Changing an antibody Fv against PRTRC system protein C

An arginine, long and positively charged, sits in a loop of the target, PRTRC system protein C from Halieaceae, facing the light chain of the starting antibody. All structures and binding outcomes here are computed, with no affinity measurements behind them.

Target sequence, possibly a single domain: MAKQLQRVFVAGRLRIEDEHPRLDAEAAWKRMSSRYPHLRRAIVHDGTVRGGVLEIPLETPPAKTNG

Starting antibody: VH: QVQLQQSGAELVKPGASVKISCKASGYTSNNYYINWVKQRPGKGLEWIGQILLLNGDTNYNGKFKGKATLTADKSSSTAYMQFSSLTSEDSAVYFCARQNLSSGYAFNYWGQGTTLTVSS VL: DIQMTQTTSSLSASLGDRVSISCRASQDIDKDLNWYQQKPDGTVKLLIHYADILRSGVPSRFSGSGFGTDYSLTITNLEQEDIATYFCQQYDSDSYTFGAGTKLEIK

Antibody residues are marked HC (heavy chain) or LC (light chain) and numbered sequentially along each chain; unmarked residues belong to the target. Initially, that arginine, Arg22, forms salt bridges with LC Asp30 and LC Asp32. The third HC binding loop, CDR-H3, reaches Arg7, Ala25, Asp46 and Leu54. Each variant is built on the best design so far and compared with it.

Variant 1. If we put asparagine in place of HC Ser29, glutamate in place of both HC Leu101 and HC Ser103, and valine in place of LC Asp32, predicted binding weakens greatly. No reliable pose emerges. Removing the Arg22 salt bridge from LC 32 and putting a charge where HC Leu101 meets Leu54 are both plausible causes.

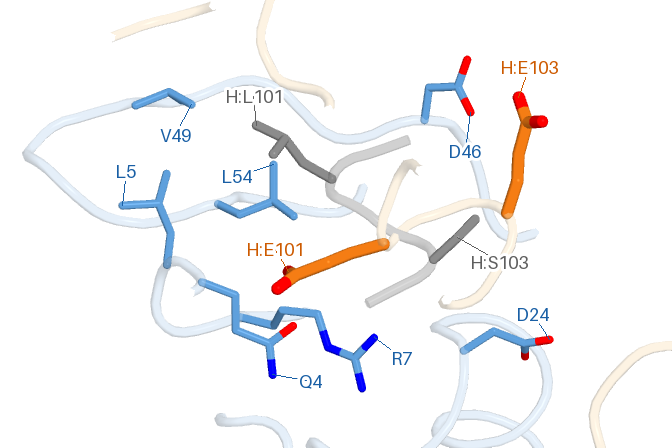
Glutamates at HC 101 and 103 near Asp24 and Leu54, with old side chains gray, new ones orange and target residues blue. Each close-up shows one of several predicted models, with close polar atoms joined by dashes; some don't hold up in repeat predictions, and the text doesn't count them.

Variant 2. Arginine in place of HC Asn100, with glycine in place of LC Ser93, is strongly favorable in the prediction. Where the asparagine only grazes Asp46, the longer, positive arginine forms a salt bridge. The LC glycine hydrogen-bonds to Lys3 through its backbone, and HC Tyr33 and HC Trp47 settle against Ala2 and Met1, respectively. Both replacements are kept.

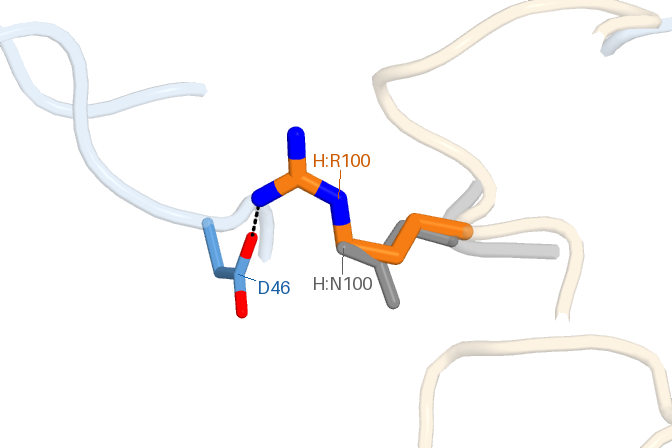
Arginine in place of HC Asn100, with Asp46.

Variant 3. For tryptophan in place of LC Asp32 and glutamate in place of LC Asp92, the computed effect is very unfavorable. The aspartate at LC 32 both lies against Arg22 and pairs with its charge, which tryptophan cannot do. With no trustworthy pose, the cause stays uncertain.

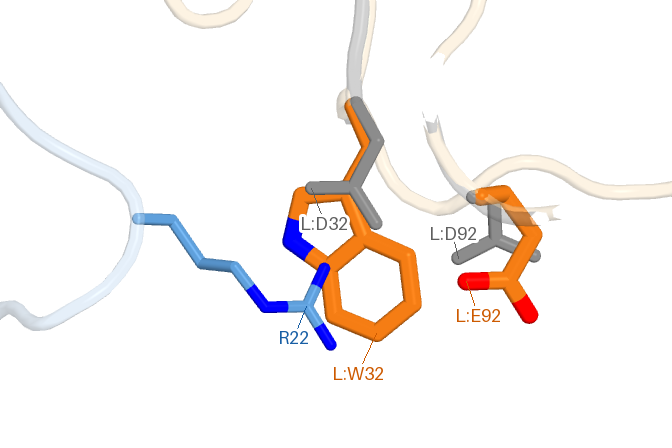
Tryptophan at LC 32 and glutamate at LC 92 beside Arg22, overlaid on the earlier design's pose.

Variant 4. Alanine in place of HC Asn31, with threonine in place of both HC Ser102 and HC Asn108, probably binds more tightly, by prediction. HC Thr102 retains the backbone hydrogen bonds to Arg7 and Ala25, and now packs against and hydrogen-bonds to Asp46. It also bonds to the Gly47 backbone, which HC 31 releases. Threonine's hydroxyl and methyl seem to suit this partly polar niche. HC 108 makes no steady contact, and all three are kept.

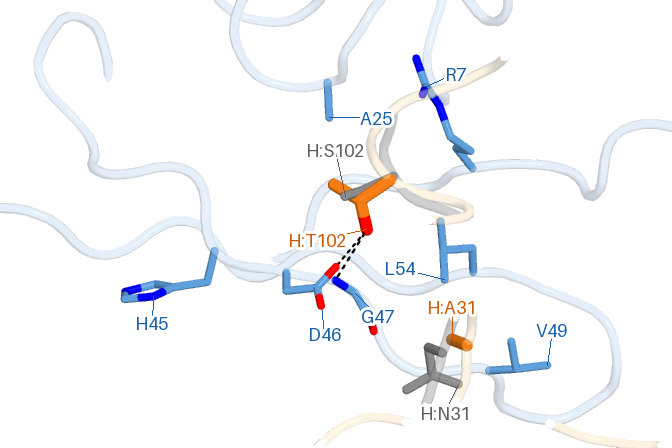
Threonine at HC 102 and alanine at HC 31, near Arg7, Ala25, Asp46 and Gly47.

Variant 5. With methionine in place of HC Tyr33 and phenylalanine in place of LC Gly93, binding is expected to weaken sharply. Methionine still rests on Ala2, while phenylalanine loses glycine's faint touch on Met1. These small shifts hardly explain so large a drop.

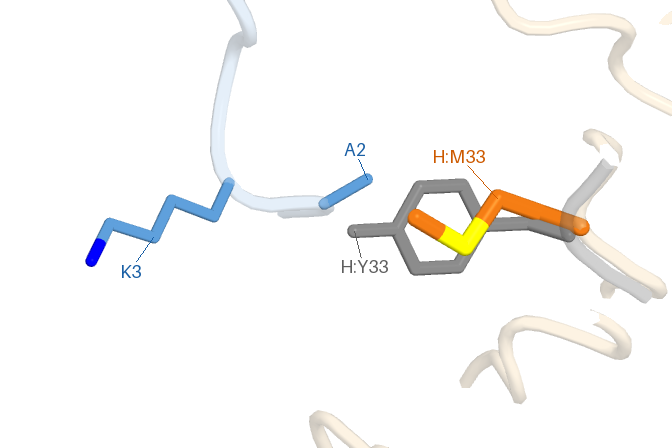
Methionine in place of HC Tyr33, with Ala2 and Lys3.

Variant 6. Tryptophan in place of LC Asp32, glutamine in place of LC Tyr91 and tyrosine in place of LC Ser95 are together predicted to be highly unfavorable. The variant has no dependable pose. It removes both a charged partner of Arg22 and a ring lying against Met1 and Arg22, perhaps too much at once.

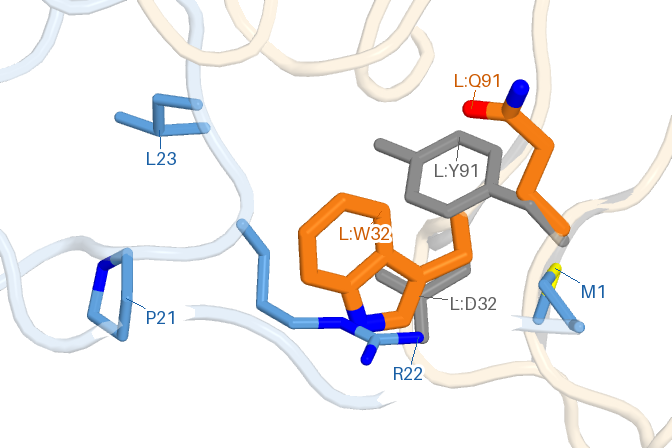
Tryptophan at LC 32 and glutamine at LC 91 near Met1 and Arg22, overlaid on the earlier design's pose.

Variant 7. The modelled effect of leucine in place of LC Ile53 and isoleucine in place of LC Tyr96 is a large loss of binding, with no convincing pose. LC Ile53 covers Leu23 and Ala27, and LC Tyr96 covers Met1. Both replacements are hydrophobic, so shape may matter, particularly the broad ring against methionine.

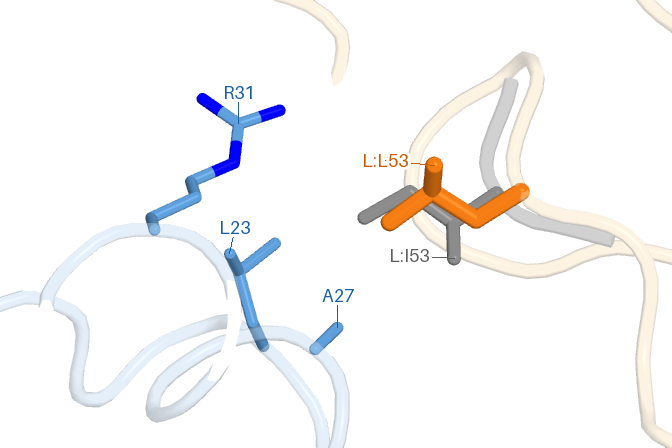
Leucine in place of LC Ile53, with Leu23, Ala27 and Arg31.

Variant 8. Glycine in place of HC Asn59, aspartate in place of HC Tyr105 and glutamate in place of LC Gly93 are predicted to bind far more loosely. No pose is secure. HC Asn59 packs against Met1 and Ala2, and HC Tyr105 spans Met1, Gln4 and Arg22; smaller replacements probably leave these surfaces uncovered.

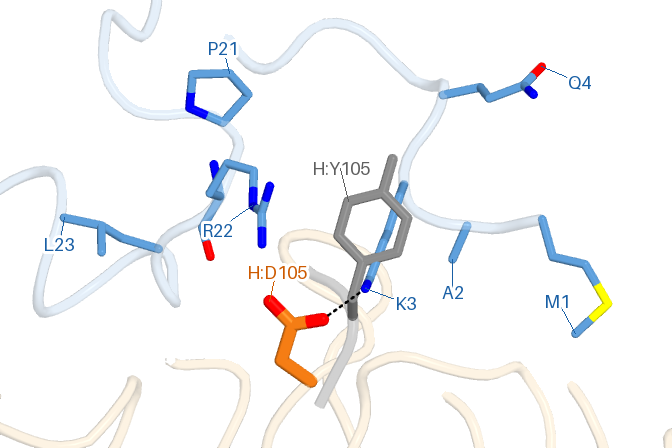
Aspartate in place of HC Tyr105, near Met1, Gln4 and Arg22.

Variant 9. If lysine goes in place of HC Tyr105 and asparagine in place of LC Asp32, computed binding falls steeply. Lysine hydrogen-bonds to the Ala2 backbone but loses the ring's packing, and neutral asparagine only brushes Arg22. That arginine thus loses close partners on both chains, while HC Thr102 loses its hydrogen bonds to Asp46 and Gly47.

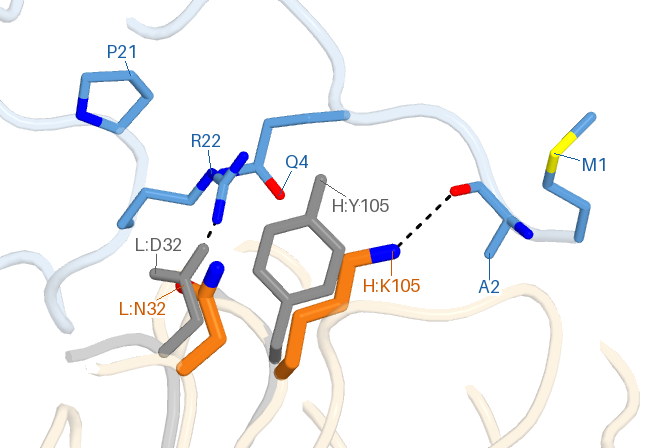
Lysine at HC 105 and asparagine at LC 32, near Ala2, Gln4 and Arg22.

Variant 10. Tryptophan in place of both HC Asn59 and HC Leu101, valine in place of LC Tyr50 and leucine in place of LC Tyr96 look very unfavorable in the model, which finds no reliable pose. The tryptophans may crowd Met1, Ala2 and Leu54, while the LC replacements remove rings from Leu23 and Met1.

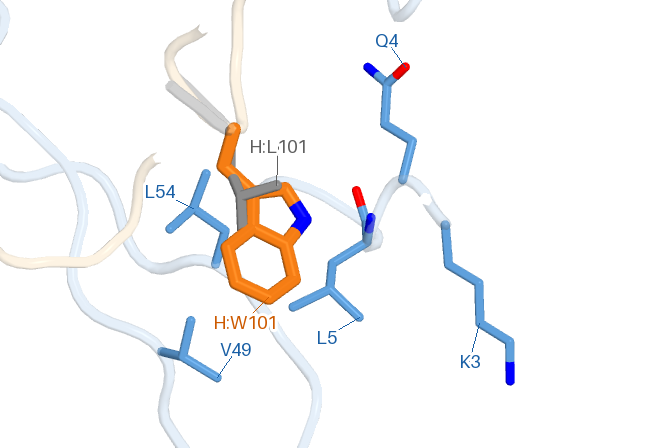
Tryptophan in place of HC Leu101, near Leu5, Val49 and Leu54.

Variant 11. For asparagine in place of HC Ala106 and glutamate in place of LC Asp92, the predicted effect is favorable. Glutamate, one carbon longer, forms a salt bridge with Arg22 where aspartate scarcely reaches. The asparagine comes into light contact with Asp24. Both are kept, and the loss in variant 3 evidently does not rule out this glutamate.

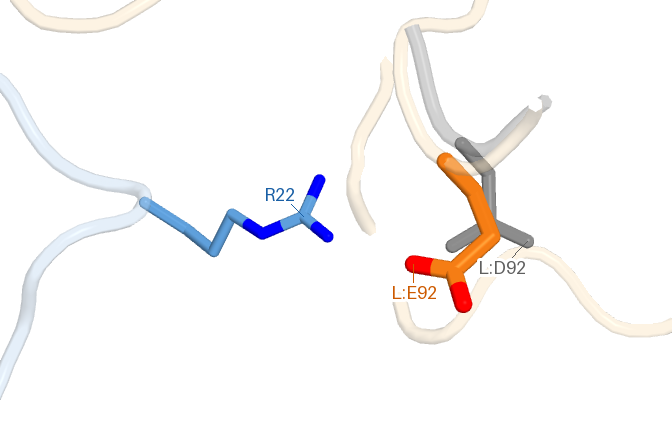
Glutamate in place of LC Asp92, with Arg22.

Variant 12. Aspartate in place of HC Asn55, with tryptophan in place of LC Asp32, leaves predicted binding about the same. HC 55 has no steady contact either way. Tryptophan trades the salt bridge for packing across Arg22 and Leu23, apparently an even exchange here. Its differing fate in variants 3 and 6 suggests that context matters. Neither replacement is kept.

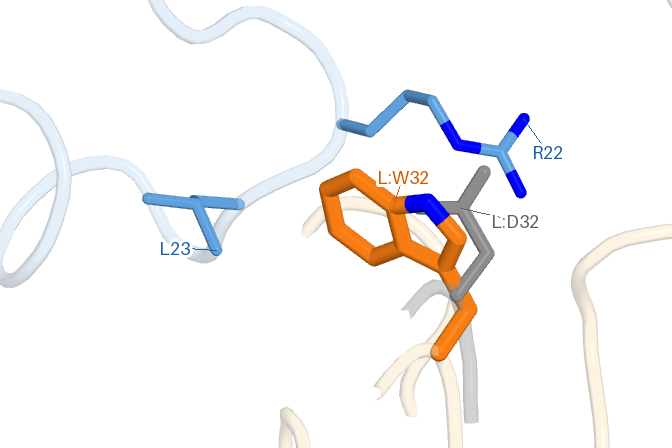
Tryptophan in place of LC Asp32, with Arg22 and Leu23.

Variant 13. If we introduce histidine in place of both HC Arg100 and HC Thr102, and lysine in place of LC Tyr96, expected binding weakens greatly. HC His100 touches Asp46 but, being mostly neutral, forms no salt bridge. HC His102 retains most of threonine's contacts, though not the Gly47 bond. LC Lys96 leaves Met1, as does HC Trp47, so both ends of the interface suffer.

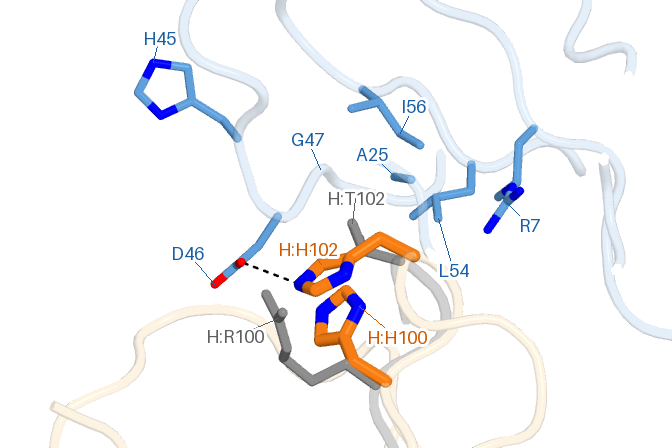
Histidines at HC 100 and 102, near Arg7, Ala25, Asp46 and Gly47.

Variant 14. Valine in place of HC Leu54, glutamate in place of HC Gly104 and lysine in place of LC Tyr91 are strongly unfavorable by computation. Glutamate gains contact with Gln4, but the shorter valine misses Val49, and lysine loses the hydrogen bond to the Arg22 backbone. The losses seem to outweigh the gain.

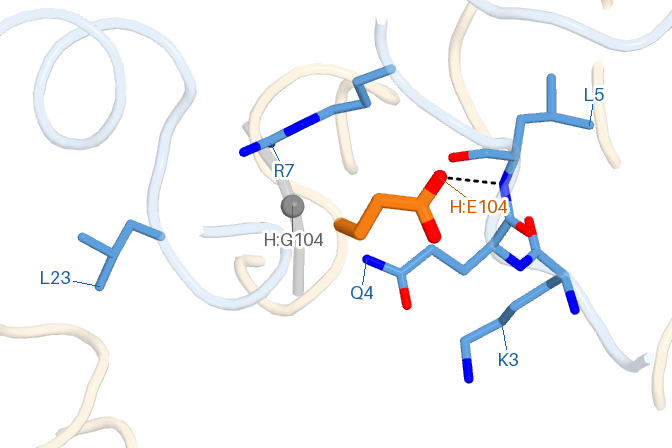
Glutamate in place of HC Gly104, near Gln4, Arg7 and Leu23.

Variant 15. With tyrosine in place of HC Leu54 and serine in place of both HC Asp57 and HC Gly104, the predicted effect is again a large loss. HC Ser104 gains hydrogen bonds to Pro21, Arg22 and Asp24, and HC 57 stays clear of the target. However, the tyrosine misses Val49, HC Arg100 stops packing against Asp46, and HC Thr102 releases Gly47. As in variant 14, a side chain at HC 104 may displace the loop, though both variants also lose HC Leu54.

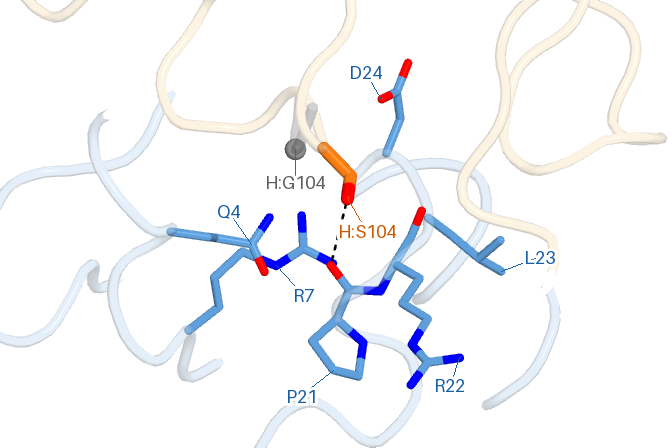
Serine in place of HC Gly104, near Pro21, Arg22, Leu23 and Asp24.

Variant 16. Serine in place of HC Asp57, lysine in place of LC Asp30, tryptophan in place of LC Asp32 and leucine in place of LC Ile53 are predicted to bind more tightly. Tryptophan again exchanges a salt bridge for packing on Arg22 and Leu23, and the HC Leu101 backbone bonds to Arg7. Yet LC Leu53 loses packing, LC His49 releases Leu23 and Asp24, and neither HC 57 nor LC 30 makes steady contact. The contacts leave the gain unexplained. All four are kept.

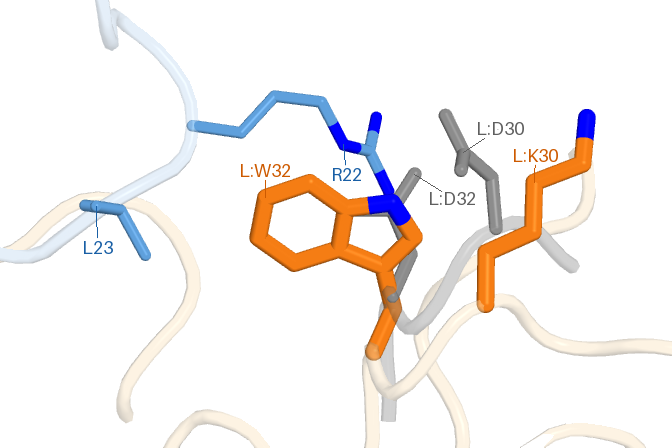
Tryptophan at LC 32 and lysine at LC 30, with Arg22 and Leu23.

Variant 17. If we put valine in place of HC Thr102, glycine in place of HC Tyr105, histidine in place of LC Leu53 and phenylalanine in place of LC Tyr91, modelled binding drops sharply, and no credible pose remains. Valine matches threonine's shape but lacks a hydroxyl for Asp46 and Gly47, while glycine removes the ring from Met1 and Arg22. Either could contribute.

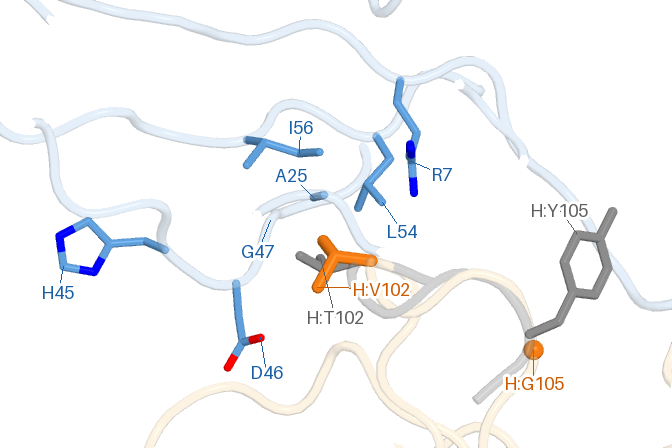
Valine at HC 102 and glycine at HC 105, with Arg7, Ala25, Asp46 and Gly47.

The best design overall is variant 16, which also carries the replacements from variants 2, 4 and 11. Its modelled interface is confident, and it is predicted to bind far better than the start.

Final sequence: VH: QVQLQQSGAELVKPGASVKISCKASGYTSNAYYINWVKQRPGKGLEWIGQILLLNGSTNYNGKFKGKATLTADKSSSTAYMQFSSLTSEDSAVYFCARQRLTSGYNFTYWGQGTTLTVSS VL: DIQMTQTTSSLSASLGDRVSISCRASQDIKKWLNWYQQKPDGTVKLLIHYADLLRSGVPSRFSGSGFGTDYSLTITNLEQEDIATYFCQQYEGDSYTFGAGTKLEIK

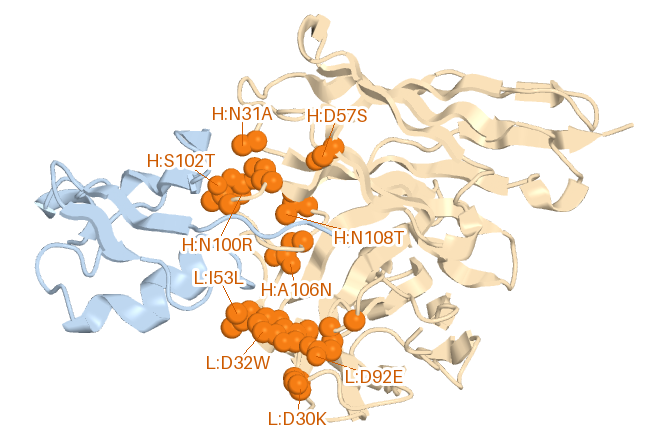
The final complex, with the target pale blue, the antibody pale orange and side chains differing from the start as orange spheres.

Although no replacement is tested alone, the predictions favor a recognizable pattern. Asp46 suits a long positive side chain at HC 100 and threonine at HC 102, whose backbone holds Arg7 and Ala25. Met1 and Ala2 suit an aromatic cradle: HC Tyr33, HC Trp47, HC Tyr105, LC Tyr91 and LC Tyr96. Arg22 accepts acidic partners or, in a suitable context, tryptophan at LC 32, which shares Leu23 with LC Tyr50. Leucines at HC 54 and HC 101 cover Val49 and Leu54.

The predictions argue against removing those rings, resizing or charging those leucines, losing the Asp46 salt bridge from HC 100, or enlarging HC Gly104. New hydrogen bonds do not appear to compensate when these established contacts are lost.